# Tuning a minibinder against an AcrR-family regulator

The starting design is an 83-residue minibinder that rests helices 4 and 5, and the loop before helix 4, against its target, an AcrR-family DNA-binding transcriptional regulator from Gammaproteobacteria.

Target sequence: MQQTTGRGNQTYHHGDLRAALLEAAAQRIESQGVDALSLRKLADDVGVSRSALYHHFRDKNALLNAVAARGFEQWIAISKARANSPDMTPEERLGQFVHGYIHWSASNPQLYDLMFGRPIWKTGQADDQLKEIAYPAFQFMLNKITQWQQEGIIAQSMPALRQTQVIWATLHGLARLIIDGVYADSEHIDDMCDCTVAMLLKRG

Starting binder: SSEDKELLKRGRAAKKEYEENGVSPKEIIATILSKEDIVRILEALQDSDSDEADKLYDFGMALLNYSGPESKKVLDAFLDKHS

Predicted structure:
Amino acid sequence: MQQTTGRGNQTYHHGDLRAALLEAAAQRIESQGVDALSLRKLADDVGVSRSALYHHFRDKNALLNAVAARGFEQWIAISKARANSPDMTPEERLGQFVHGYIHWSASNPQLYDLMFGRPIWKTGQADDQLKEIAYPAFQFMLNKITQWQQEGIIAQSMPALRQTQVIWATLHGLARLIIDGVYADSEHIDDMCDCTVAMLLKRG
Amino acid sequence: SSEDKELLKRGRAAKKEYEENGVSPKEIIATILSKEDIVRILEALQDSDSDEADKLYDFGMALLNYSGPESKKVLDAFLDKHS
């Protein structure tokens, strides 16, 4: 372990600056929201010059897209870890997926808004950027839906691609309404998840 | 300085045109703020620590980054000078 400059930020190593900036940005977004994120203050948090930050992220939008991509990667990693329990039936794994999605979204409203909300307001680039950020998550969901069709717990009567699109729209809509405070009583989130699971189970 | 104050005023007007009227970064550089004006704005704002100054600084950086390869070269030179 070696200090290169004596600057006082001892967590930074050669070539790790991008990762440190992303972690610090995610923490600020989680606690204070996207609008409060300042690139100057972020550089100060990490102990680097503003210019060093701009070498990695040329604007705030580039940084925000990288944080959103990190959010999708984290969501996929958590979902894969849950799917590896050997003691669950396929129906129980579907339940864990639905409950996991909704509770993660409700617990991470600022990151969820960044992942699904912010790119759609960016004129001329929203669809391409959204696809790049969301594609690994969509591919994971498609693989799970295909698997559950093959295991016979959800309907095989429609193409897996279309069913995945509709299921994600359902989960996104529920998550969005919960985050936006449309429902007065959050104590019923688990009941809504249970109803969603019941609707998804094989219905002909 | 009075020159910096007038330049910052033009910077804020350019930001307003971008946000409210959709004037592109290239058009702003052609009509409102030269690449040299933008560098001077960035230098004037280096020591500022208000939210408004931060947003204007970030806007100046975006103008240079999205207005073509010559503007990007100006940005790279600025970043190297102040790194």

Binder residues D49, D51 and D54 meet a basic patch formed by target R40, K41 and R50. Binder Y57, D58, M61 and L79 surround target Y54, while binder N65, Y66 and D76 face target R58 and D59.

All structures and binding outcomes here are computed rather than measured. Each variant is compared with the parent sequence, the best design so far. Residues belong to the binder unless marked as the target's.

## D51L+D58S+L75F

Problem: What happens when two acids go and helix 5 gains an aromatic ring?

Solution: D51L+D58S+L75F comes out far behind in the prediction. In the parent sequence, D51 forms a salt bridge with target K41, and D58 hydrogen-bonds to target Y54. Losing these may be costly, but the variant has no reliable placement and the swaps cannot be judged separately.

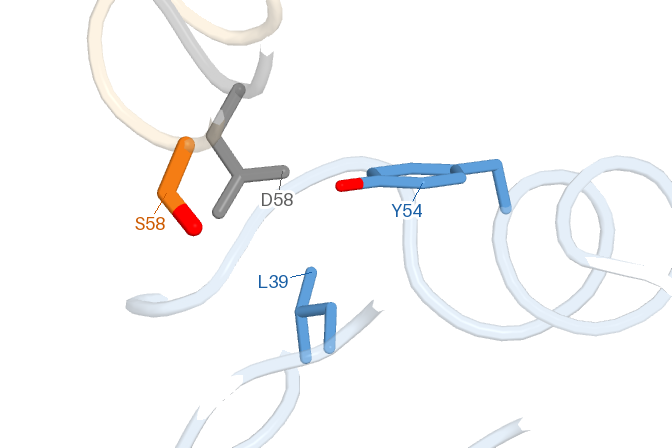
D58S near target L39 and Y54, with the old side chain gray, the new one orange and target residues blue. Only one of the repeated predictions is pictured each time, with dashes for its possible hydrogen bonds; the text goes by what most predictions agree on, which may be fewer bonds.

## L79A

Problem: How does shortening leucine 79 affect the design?

Solution: L79A is predicted to be harmful. Leucine lies against target S51, Y54 and R58, whereas the alanine variant cannot be placed with confidence. A methyl group is probably too small to fill that space.

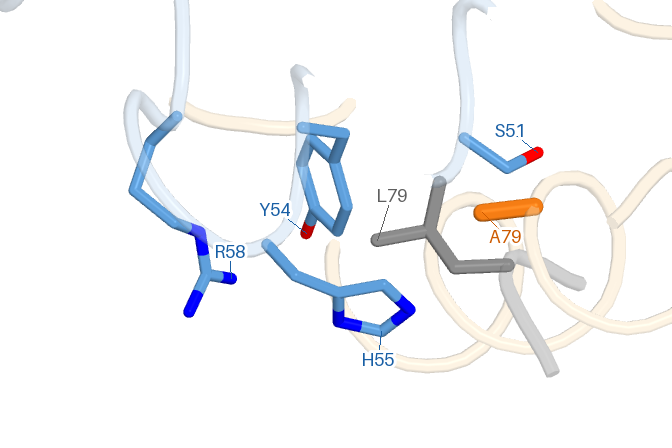
L79A beside target S51, Y54, H55 and R58.

## L75A

Problem: What does the same shortening do at position 75?

Solution: With L75A, computed binding goes up, and this becomes the parent sequence. Both side chains only graze target R58, but N65 gains a hydrogen bond to that arginine's backbone. Less bulk may let neighbouring residues settle closer.

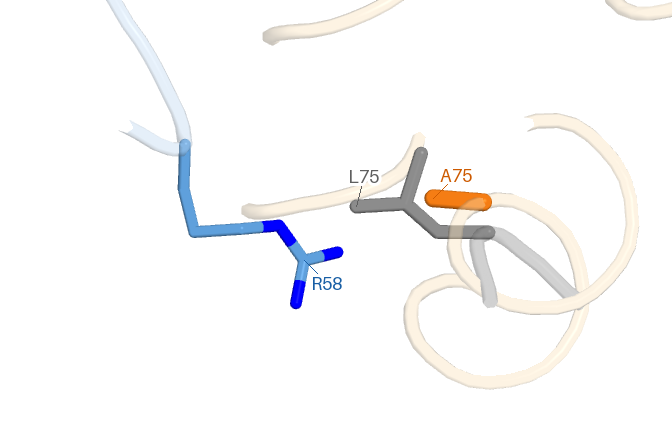
L75A beside target R58.

## S48E

Problem: Does another acid near the basic patch matter?

Solution: S48E is predicted to be harmless but brings no gain, so it is not kept. Like serine, glutamate only brushes target R40 and R50. A nearby opposite charge does not guarantee a salt bridge.

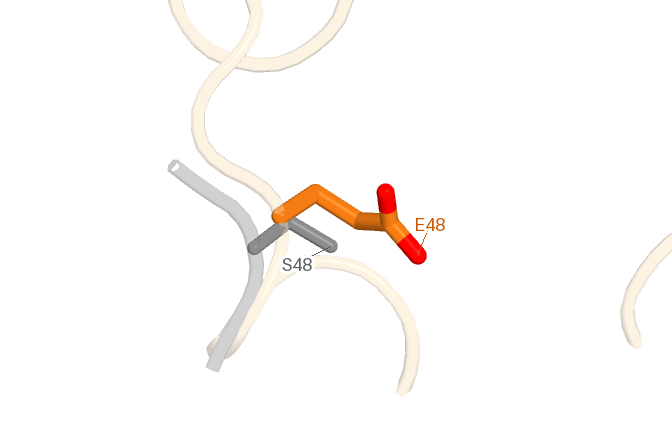
S48E, with no target residue near enough to draw.

## S50D+N65D+K72D

Problem: How does the interface respond to three new aspartates?

Solution: S50D+N65D+K72D makes the modelled interaction much weaker, leaving no dependable pose. N65 had hydrogen-bonded to target R58, including its backbone, and aspartate lacks the amide's hydrogen-bond donor. That may outweigh removing K72's positive charge from beside target R58, though any of the swaps could contribute.

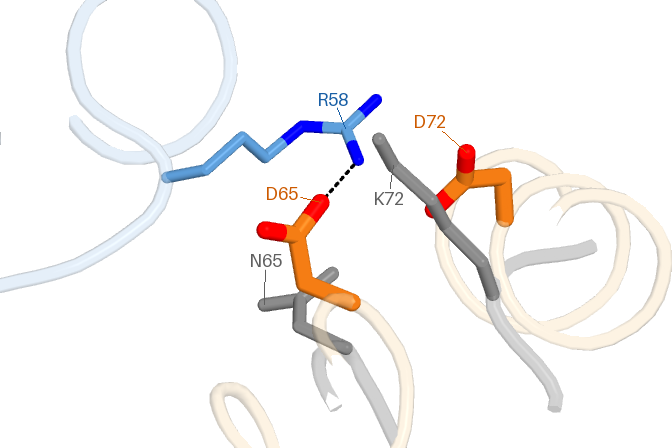
N65D and K72D around target R58.

## D80N

Problem: What follows from neutralising position 80?

Solution: D80N leaves computed binding about level and is not kept. Aspartate has only marginal contact with target H55, and asparagine has no lasting partner, so the charge seems unimportant here.

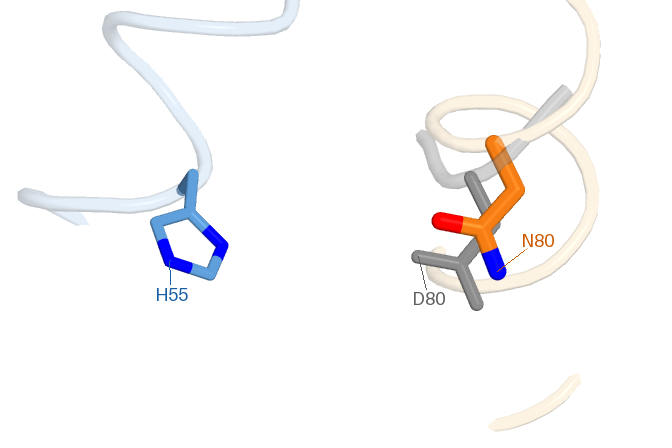
D80N near target H55.

## Y57E+D58W+L79T

Problem: What comes of reshaping the side chains around target Y54?

Solution: Y57E+D58W+L79T comes out behind in the prediction. E57 forms a salt bridge with target R50, where tyrosine had packed, and W58 leans on target L39, D59 and K60. However, T79 scarcely reaches target S51 and Y54, and the binder shifts, separating D51 from target K41. The new contacts apparently do not repay the losses.

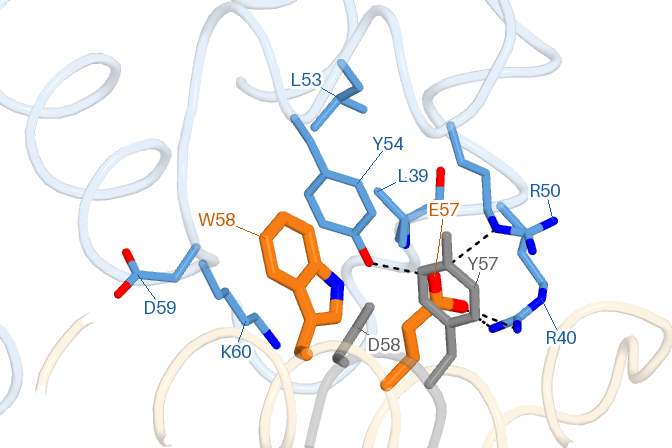
D58W and Y57E among target residues including L39, R50, Y54, D59 and K60.

## E6A+Y66N+D76K

Problem: How do a distant alanine, a smaller polar residue and a charge reversal combine?

Solution: The predicted effect of E6A+Y66N+D76K is positive, and all three join L75A in the parent sequence. N66 hydrogen-bonds to target D59, as tyrosine did, and also to target R58, while A62 now nestles against target D59. D76K gives up a salt bridge with target R58, and position 6 has no steady contact either way. A closer fit around target D59 is plausible, but no swap is isolated.

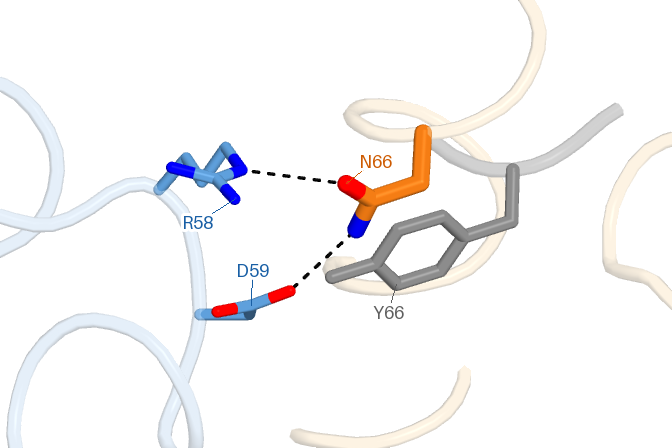
Y66N beside target R58 and D59.

## D51L+Y57M+L79G

Problem: What if an acid, a ring and a leucine are replaced together?

Solution: Computed binding goes down sharply with D51L+Y57M+L79G. L51 touches target A36 instead of pairing with target K41, and neither M57 nor G79 retains the packing against target Y54. The binder moves, and D54 loses its salt bridge with target R50, suggesting that several supports fail together.

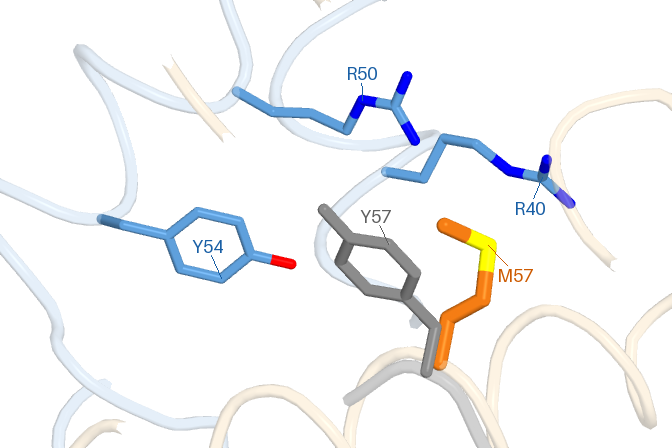
Y57M near target R40, R50 and Y54.

## S48Y+D54Y+A62D

Problem: How does the design fare with two new tyrosines and an acid at position 62?

Solution: S48Y+D54Y+A62D is predicted to be very harmful. In a shifted pose, the binder's Y54 rests on target R40 and K41, without aspartate's salt bridges to target R40 and R50 or its hydrogen bond to target S38. D62 puts negative charge beside target D59. Both changes probably hurt, despite a new bond from Y48's backbone to target R40.

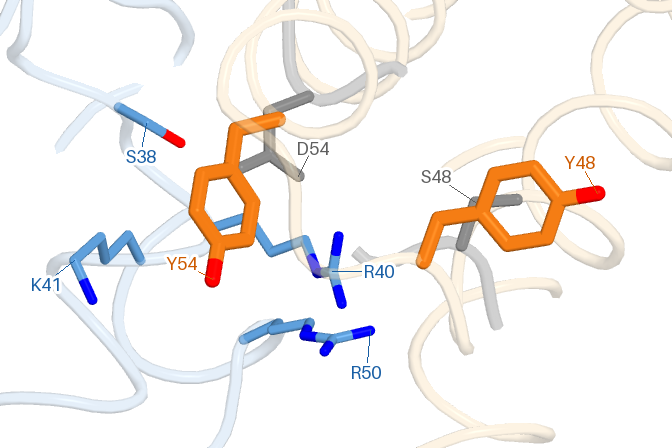
D54Y and S48Y with target S38, R40, K41 and R50.

## D54S+K55R+L79R

Problem: What is the effect of a serine and two arginines?

Solution: The modelled interaction gets far weaker with D54S+K55R+L79R, and no trustworthy pose emerges. Serine cannot reproduce D54's salt bridges, and R79 brings charge where leucine packed against target S51 and Y54. K55R preserves the charge that paired with target D35, making it the less likely cause.

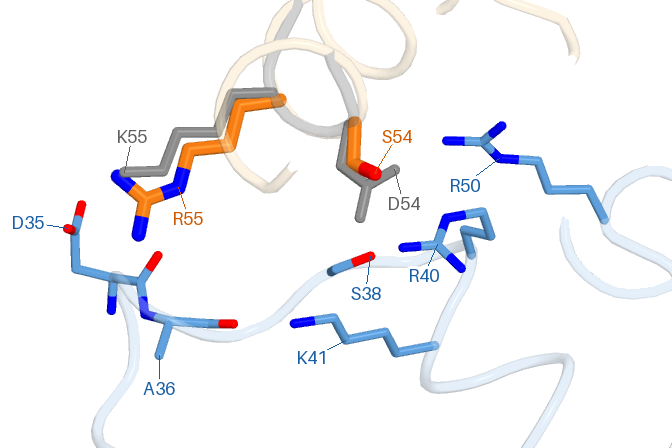
D54S and K55R laid onto the parent sequence's pose, near target D35, S38, R40 and R50.

## A62R

Problem: What does a long, basic side chain do at position 62?

Solution: A62R comes out ahead in the prediction and enters the parent sequence. Arginine keeps alanine's contact with target D59 and adds a salt bridge to it, which likely explains the gain. Meanwhile, D58 leaves target L39 for target D59 and K60, bonding to the latter's backbone, and N66 loses its bond to target R58.

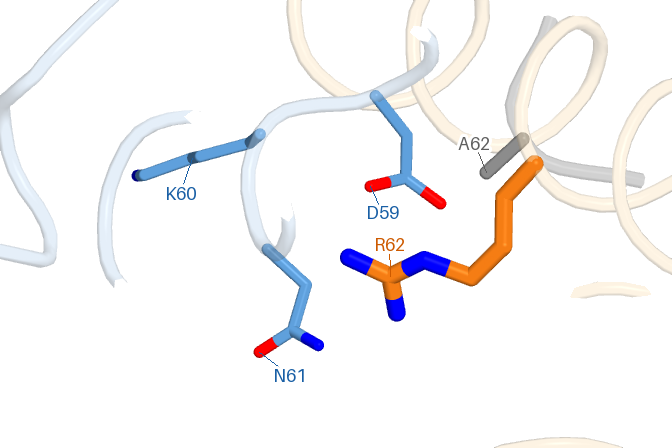
A62R beside target D59, K60 and N61.

## D54P

Problem: How does proline behave at position 54?

Solution: D54P has a strongly negative predicted effect, and the binder's placement becomes uncertain. Proline removes the carboxylate that engages target S38, R40 and R50, and may also distort helix 4. The other variants lacking D54 also fall far behind, which points to the missing acid as a shared cause.

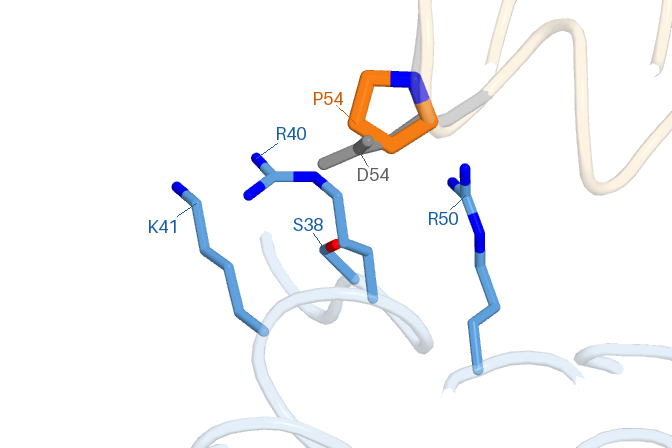
D54P laid onto the parent sequence's pose, with target S38, R40, K41 and R50.

## D49Y

Problem: Does side-chain identity matter where the contact runs through the backbone?

Solution: With D49Y, computed binding goes down. D49's backbone hydrogen bond to target R40 disappears, and tyrosine merely skims target R40, D44 and R50. Aspartate may favor the loop shape that this bond needs.

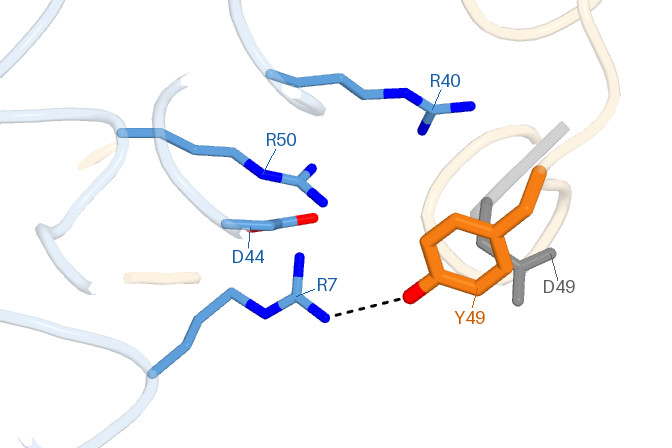
D49Y near target R7, R40, D44 and R50.

## D54A+R62I+L79Q

Problem: What if two charged residues turn nonpolar and a leucine turns polar?

Solution: D54A+R62I+L79Q falls far behind in the prediction. A54 and I62 still touch target R40 and D59 respectively, but their salt bridges are gone. Q79 keeps target Y54 while losing target S51 and H55. The binder shifts, and new hydrogen bonds elsewhere apparently cannot compensate.

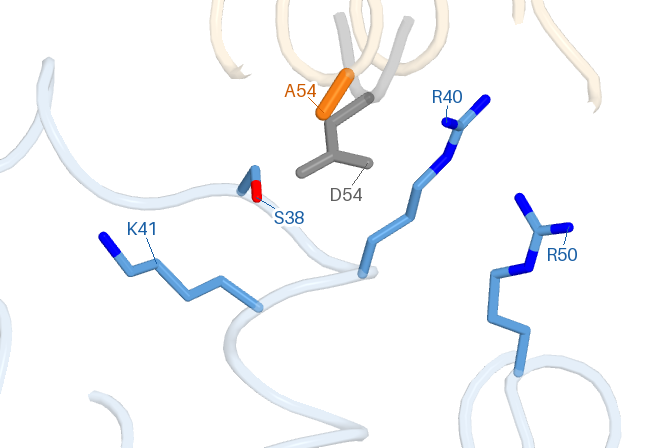
D54A with target S38, R40, K41 and R50.

## E6A+A62R+Y66N+L75A+D76K

The best design combines these swaps and comes out far ahead of the start in the prediction, with a confidently modelled interface.

Final binder: SSEDKALLKRGRAAKKEYEENGVSPKEIIATILSKEDIVRILEALQDSDSDEADKLYDFGMRLLNNSGPESKKVAKAFLDKHS

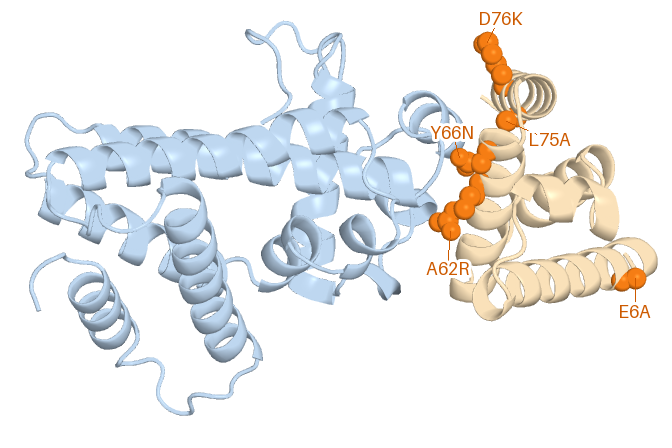
The final complex, with the target pale blue, the binder pale orange and side chains that differ from the start as orange spheres.

## What this target wants

The predictions favor acids facing the target's basic patch: above all D54, supported by D49 in the loop and probably D51. Around target Y54, they favor hydrophobic bulk at L79. The best design also retains aromatic Y57, nonpolar M61 and hydrogen-bonding D58 there, though none is tested alone. Near target R58 and D59, they favor arginine at 62 and a small residue at 75, with asparagines at 65 and 66 supplying hydrogen bonds.

The predictions argue against replacing D54, shrinking L79 or putting tyrosine at 49. Less directly, the combined swaps warn against polar residues at 79 and acids at 62 or 65.